Researcher: The starting design is a nanobody against a DUF4286 domain-containing protein from Xanthomonadales.

Target: MSAVIYEVNLQVRPDLAAAYLAWLHGHVAEILALPGFEAATIARDREATDDGWLQLCCHYRLRDADALETYLREHAPRLRADGITRFGDGFRARRRILDLLG

Starting nanobody: EVQLVESGGRLVRTGGSLRLSCAASGFTYLIEQMGWFRQAPGKEREVVAAIFVDGGKTWHADFVKGRFTISRDNAKNTVYLQMNSLKPEDTAVYYCAASEEYSGWFKEEDIKYWGQGTQVTVSS

How does it sit?

Modeller: All structures and outcomes here are computed predictions, untested by experiment. Numbering is sequential, without an antibody scheme. In CDR1, Tyr29 and Leu30 lie along the target strand from Arg94 to Ile97, while Glu32 forms salt bridges with target Arg80 and Arg95. Asp54 in CDR2 also pairs with Arg80. In CDR3, Glu101 touches target Arg92 and Arg94, and Tyr102 rests against target Ile84 and Phe91. Each step mutates the template, meaning the best nanobody so far, and is compared with it.

Researcher: Leu30 touches target Arg95 and Ile97, with a backbone hydrogen bond to Arg95. What does Leu30Tyr do?

Modeller: The modelled interface deteriorates. Tyrosine keeps the Arg95 interactions but loses Ile97, so its ring probably fits less well.

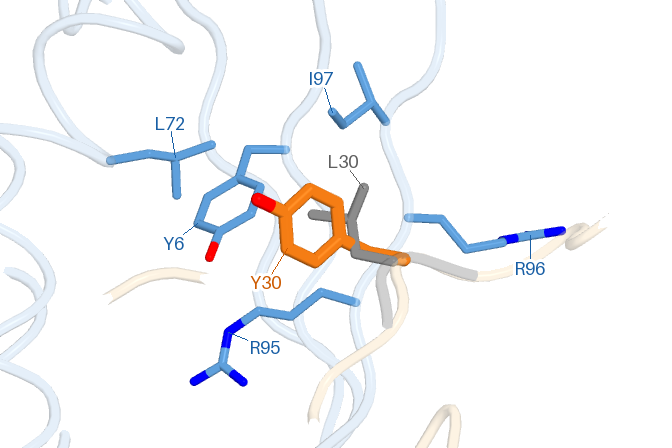
Leu30Tyr near target Arg95 and Ile97, with the old side chain gray, the new one orange and target residues blue. Here and below, any dashes link polar atoms that lie close in one sampled model; the text follows the consensus of the predictions, so the two can differ.

Researcher: And Leu30Asp, replacing the same leucine?

Modeller: The calculation strongly disfavors it and cannot place the nanobody reliably. A charge is probably a poor substitute for a hydrophobic contact.

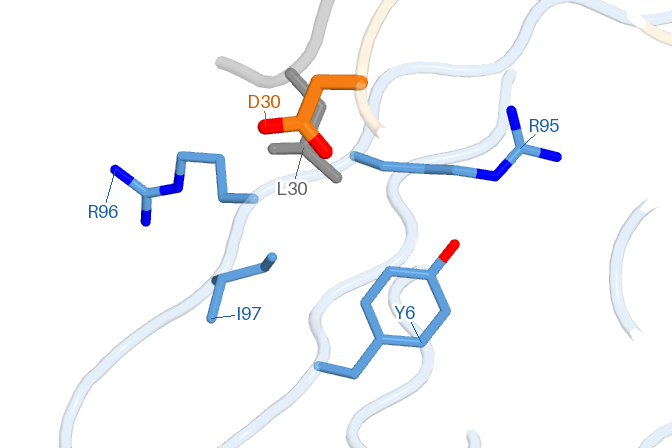
Leu30Asp with target Tyr6, Arg95 and Ile97.

Researcher: Tyr29 lies against target Arg94, Arg95 and Arg96. What about Tyr29Leu?

Modeller: The modelled interface improves, and this becomes the template. The pose shifts: Leu29 meets target Glu69 and Leu72, and its backbone hydrogen-bonds to Arg80. Binder Leu30 loses its backbone bond but reaches Leu72, while binder Phe27 gains Leu72 and Ile97. This hydrophobic cluster may explain the gain.

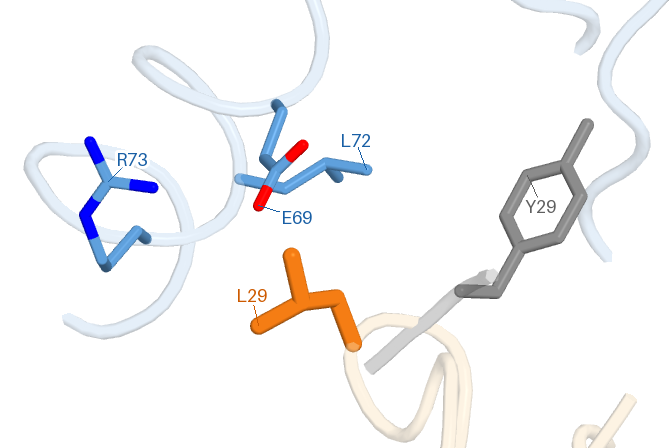
Tyr29Leu near target Glu69, Leu72 and Arg73, with the old binder laid onto the new pose.

Researcher: Gln33 has no lasting target contact, and Glu101 now forms a salt bridge with target Arg94. How does Gln33Ser+Glu101Ile fare?

Modeller: It is favored, and both mutations enter the template. Ile101 lies against Arg94, perhaps along its aliphatic stem, although binder Tyr102 loses some packing with target Arg92 and Ala93. Neither mutation can be credited alone.

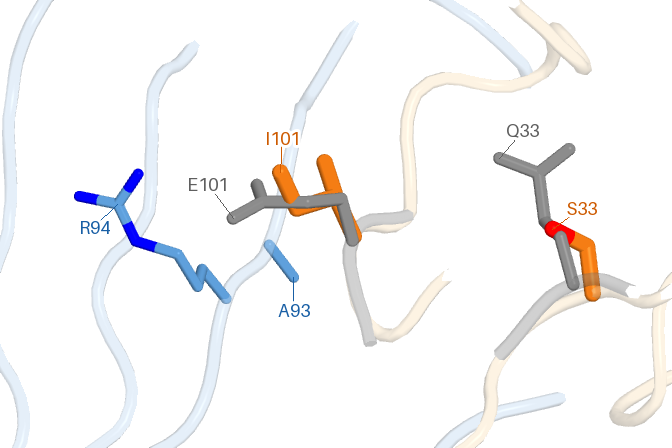
Gln33Ser+Glu101Ile with target Ala93 and Arg94.

Researcher: Phe27 touches target Ile97. What happens with Phe27Glu?

Modeller: This step is disfavored. Glutamate finds no stable partner, and the lost hydrophobic contact is the likely cost.

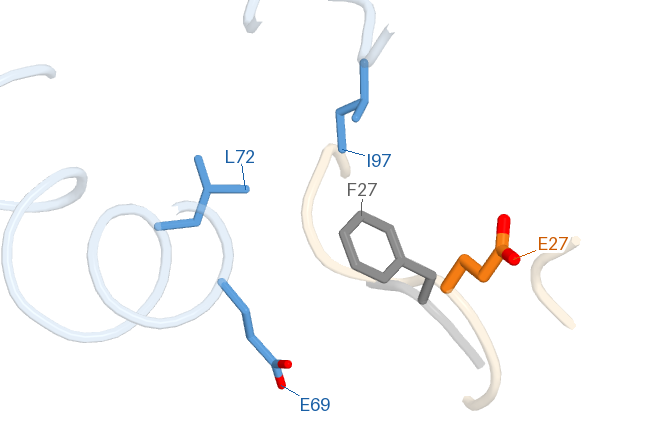
Phe27Glu with target Glu69, Leu72 and Ile97.

Researcher: Trp105 only grazes target Asp89. And Trp105Glu?

Modeller: The modelled interface is about the same, so the template stays. Glutamate makes no persistent contact, but there was apparently little to lose.

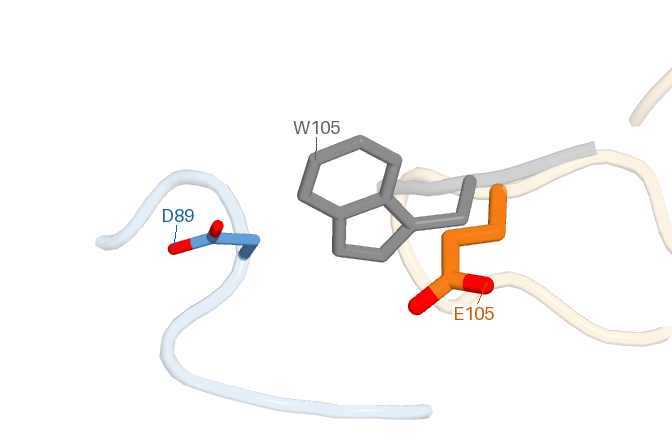
Trp105Glu with target Asp89.

Researcher: What about Gly55Ser, where the glycine brushes target Ala81?

Modeller: The calculation has no clear preference, and glycine stays. Serine skims target Ile84, and binder Trp105 gains a hydrogen bond to Asp89, neither seeming to matter much.

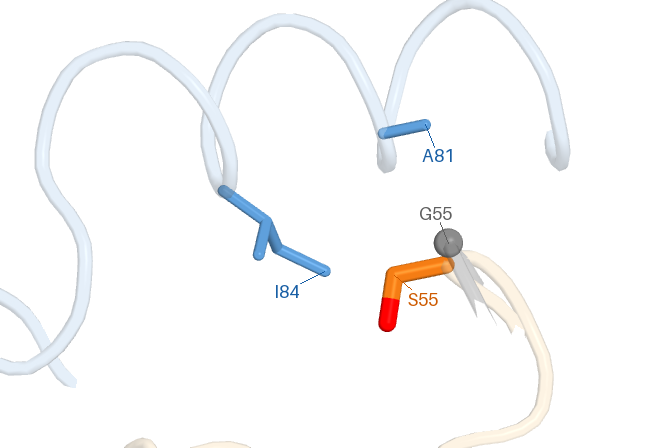
Gly55Ser beside target Ala81 and Ile84.

Researcher: Asp54 has its salt bridge with target Arg80. What does Asp54Val do?

Modeller: It improves the modelled interface and joins the template. Valine nestles against Arg80, Ala81 and Ile84 on the target helix. Binder Glu32 regains its bridge to Arg80, and binder Leu30 picks up Arg95. A nonpolar side chain probably suits this patch, with Glu32 balancing the arginine's charge.

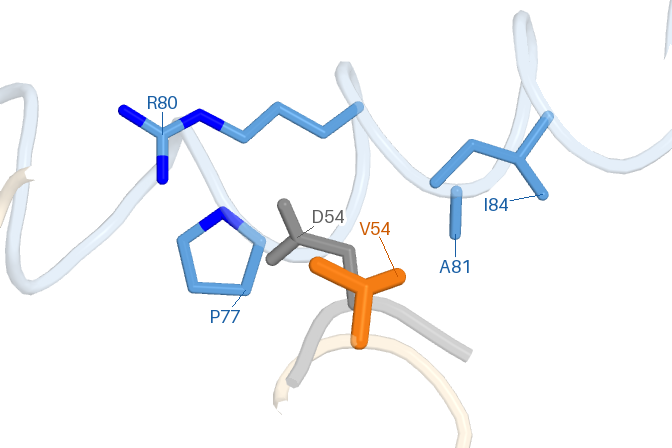
Asp54Val beside target Pro77, Arg80, Ala81 and Ile84.

Researcher: Ile101 rests on target Arg94. How about Ile101Leu?

Modeller: The prediction is essentially unchanged, so isoleucine remains. Leucine makes the same contact, suggesting that either branching pattern fits.

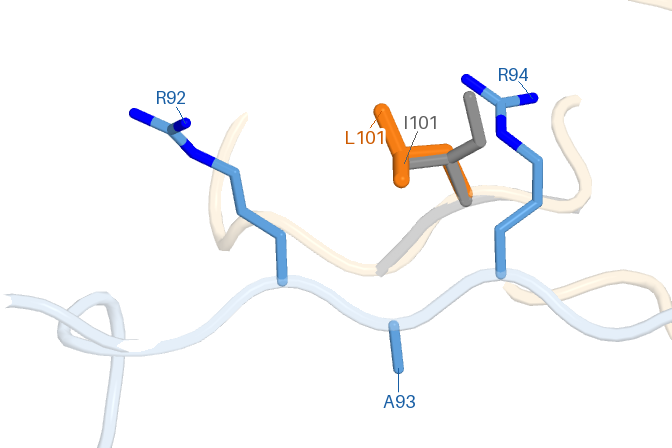
Ile101Leu beside target Arg92, Ala93 and Arg94.

Researcher: Glu32 pairs with target Arg80 and Arg95, while Glu100 lightly touches target Ala93, Arg94 and Arg95. What follows from Glu32Arg+Glu100Tyr?

Modeller: The modelled interface deteriorates sharply, leaving no dependable pose. Arginine facing two arginines could be repelled, though the mutations' effects cannot be separated.

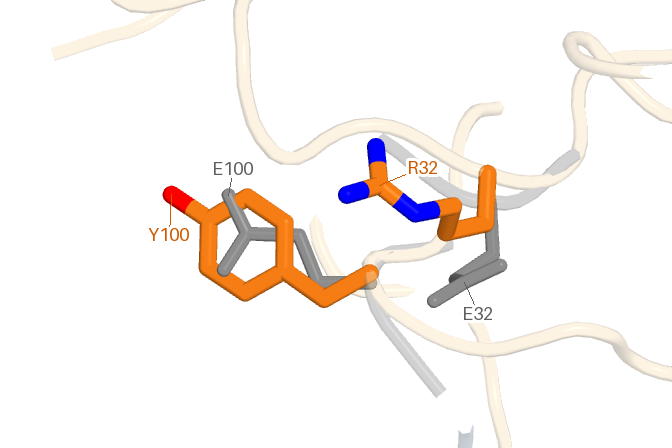
Glu32Arg+Glu100Tyr, with the old binder laid onto the new pose.

Researcher: Phe27 and Leu30 both contact target Leu72 and Ile97, and Leu30 also meets Arg95. What about Phe27Ile+Leu30Asp?

Modeller: The pair is strongly disfavored. Asp30 forms a salt bridge with target Arg80, but Ile27 has no steady partner and binder Leu29 loses Glu69. The bridge apparently cannot replace the hydrophobic cluster.

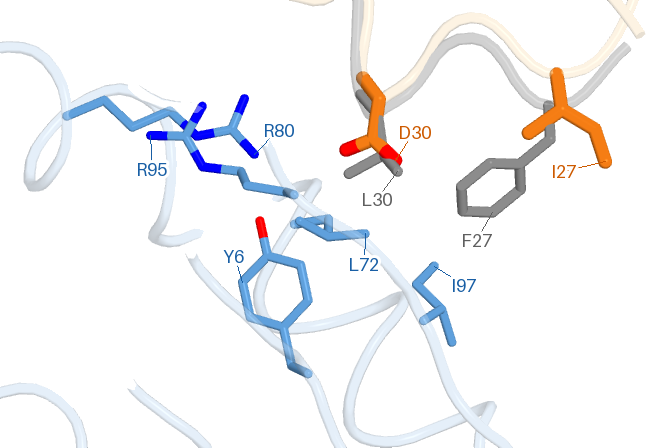
Phe27Ile+Leu30Asp with target Leu72, Arg80, Arg95 and Ile97.

Researcher: Tyr102 sits against target Ile84, Gly88 and Phe91, and hydrogen-bonds to the backbones of Gly88 and Ala93. And Tyr102Ser?

Modeller: There is a large deterioration. Serine keeps the backbone bond to Ala93 and adds a hydrogen bond to target Arg95, but the ring's packing and the Gly88 bond disappear, probably the main cost. Binder Lys107 also approaches the like-charged target Arg92.

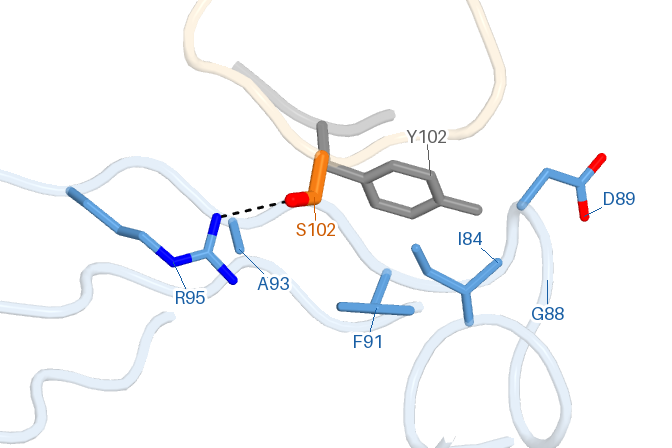
Tyr102Ser among target Ile84, Gly88, Phe91, Ala93 and Arg95.

Researcher: Ser103 makes glancing contact with target Asp89, Phe91 and Arg92. How does Ser103Tyr fare?

Modeller: The calculation disfavors it. Tyrosine leans on Arg92, and the contacts do not explain the loss.

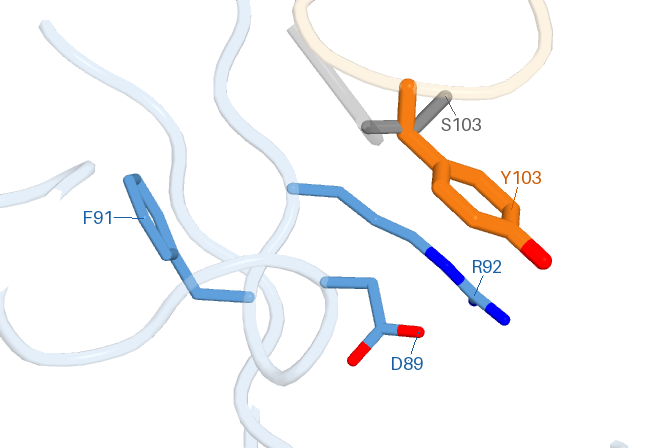
Ser103Tyr near target Asp89, Phe91 and Arg92.

Researcher: Leu30Arg+Ser103Asp replaces that serine and the leucine touching target Leu72, Arg95 and Ile97. What happens?

Modeller: The modelled interface deteriorates greatly. Arg30 retains only Ile97, while Asp103 contacts target Arg92. Lost packing and added positive charge near target arginines are plausible causes, but either mutation could contribute.

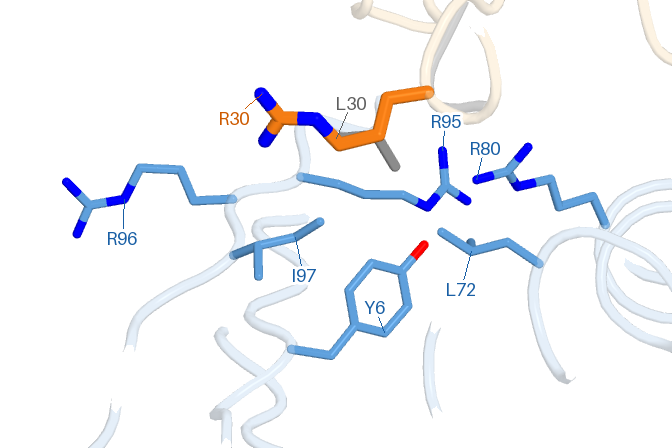
Leu30Arg with target Leu72, Arg80, Arg95 and Ile97.

Researcher: What about Glu32Trp+Glu100Tyr, replacing the glutamate that bridges target Arg80 and Arg95 and the one skimming the target strand?

Modeller: It is heavily disfavored, and no reliable pose emerges. Losing the salt bridges could explain this and the arginine variant alike, but both include Glu100Tyr, so the cause remains open.

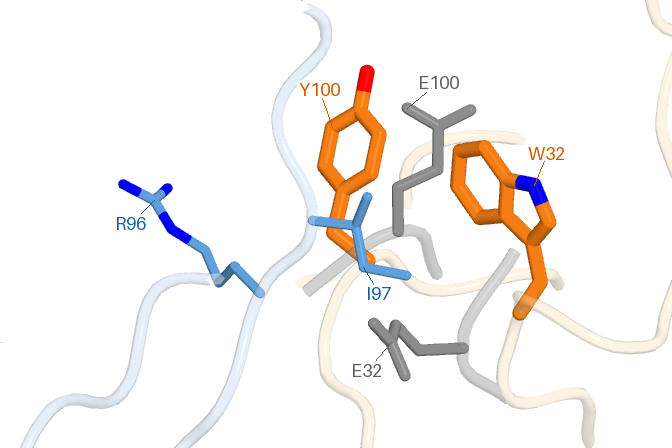
Glu32Trp+Glu100Tyr with target Arg96 and Ile97, the old binder laid onto the new pose.

Researcher: Phe52 has no consistent target contact, and Trp105 now touches and hydrogen-bonds to target Asp89. What does Phe52His+Trp105Glu do?

Modeller: The modelled interface holds about level, and the template stays. Glu105 loses the contact, while His52 just reaches Asp89 and binder Lys57 forms a salt bridge with it, possibly compensating.

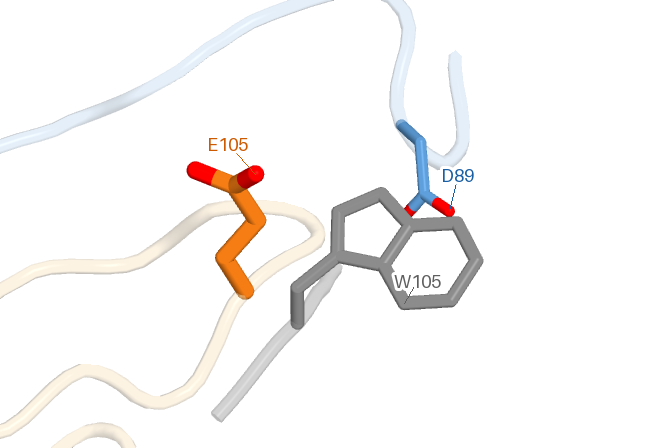
Trp105Glu with target Asp89.

Researcher: Which design is best overall?

Modeller: The template carrying Tyr29Leu+Gln33Ser+Asp54Val+Glu101Ile. It is strongly favored over the start, with a confidently predicted interface.

Its sequence: EVQLVESGGRLVRTGGSLRLSCAASGFTLLIESMGWFRQAPGKEREVVAAIFVVGGKTWHADFVKGRFTISRDNAKNTVYLQMNSLKPEDTAVYYCAASEIYSGWFKEEDIKYWGQGTQVTVSS

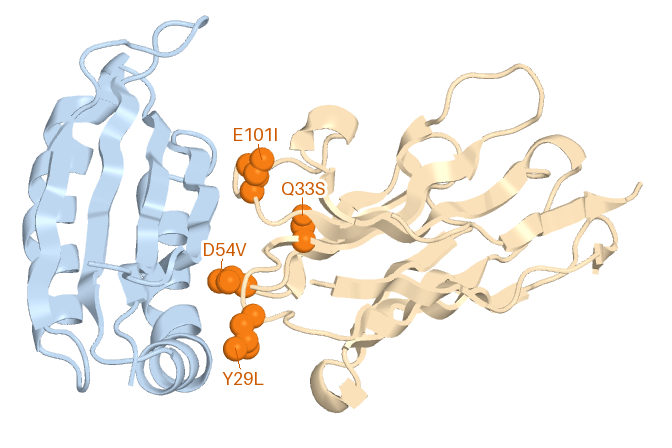
The whole complex, with the target pale blue, the binder pale orange and side chains differing from the start as orange spheres.

Researcher: What does this target want from a binder?

Modeller: The predictions favor hydrophobic packing around an acidic contact. In CDR1, that means Phe27, Leu29 and Leu30 together covering target Leu72 and Ile97. Binder Glu32 pairs with target Arg80 and Arg95, though its importance is inferred only from double mutations.

They also favor valine over aspartate at binder position 54, against target Ala81 and Ile84, and tyrosine at 102, which combines packing on target Ile84 and Phe91 with hydrogen bonds to the target backbone. Either isoleucine or leucine serves at 101, against target Arg94. Binder positions 52, 55 and 105 tolerate the substitutions tried.

On the binder, the calculation argues against charge at 27 or 30, tyrosine at 30 or 103, shrinking Tyr102 to serine, and replacing Glu32 and Glu100 together. Despite the target's many arginines, a design with an extra salt bridge is not necessarily favored over one with well-fitted nonpolar contacts.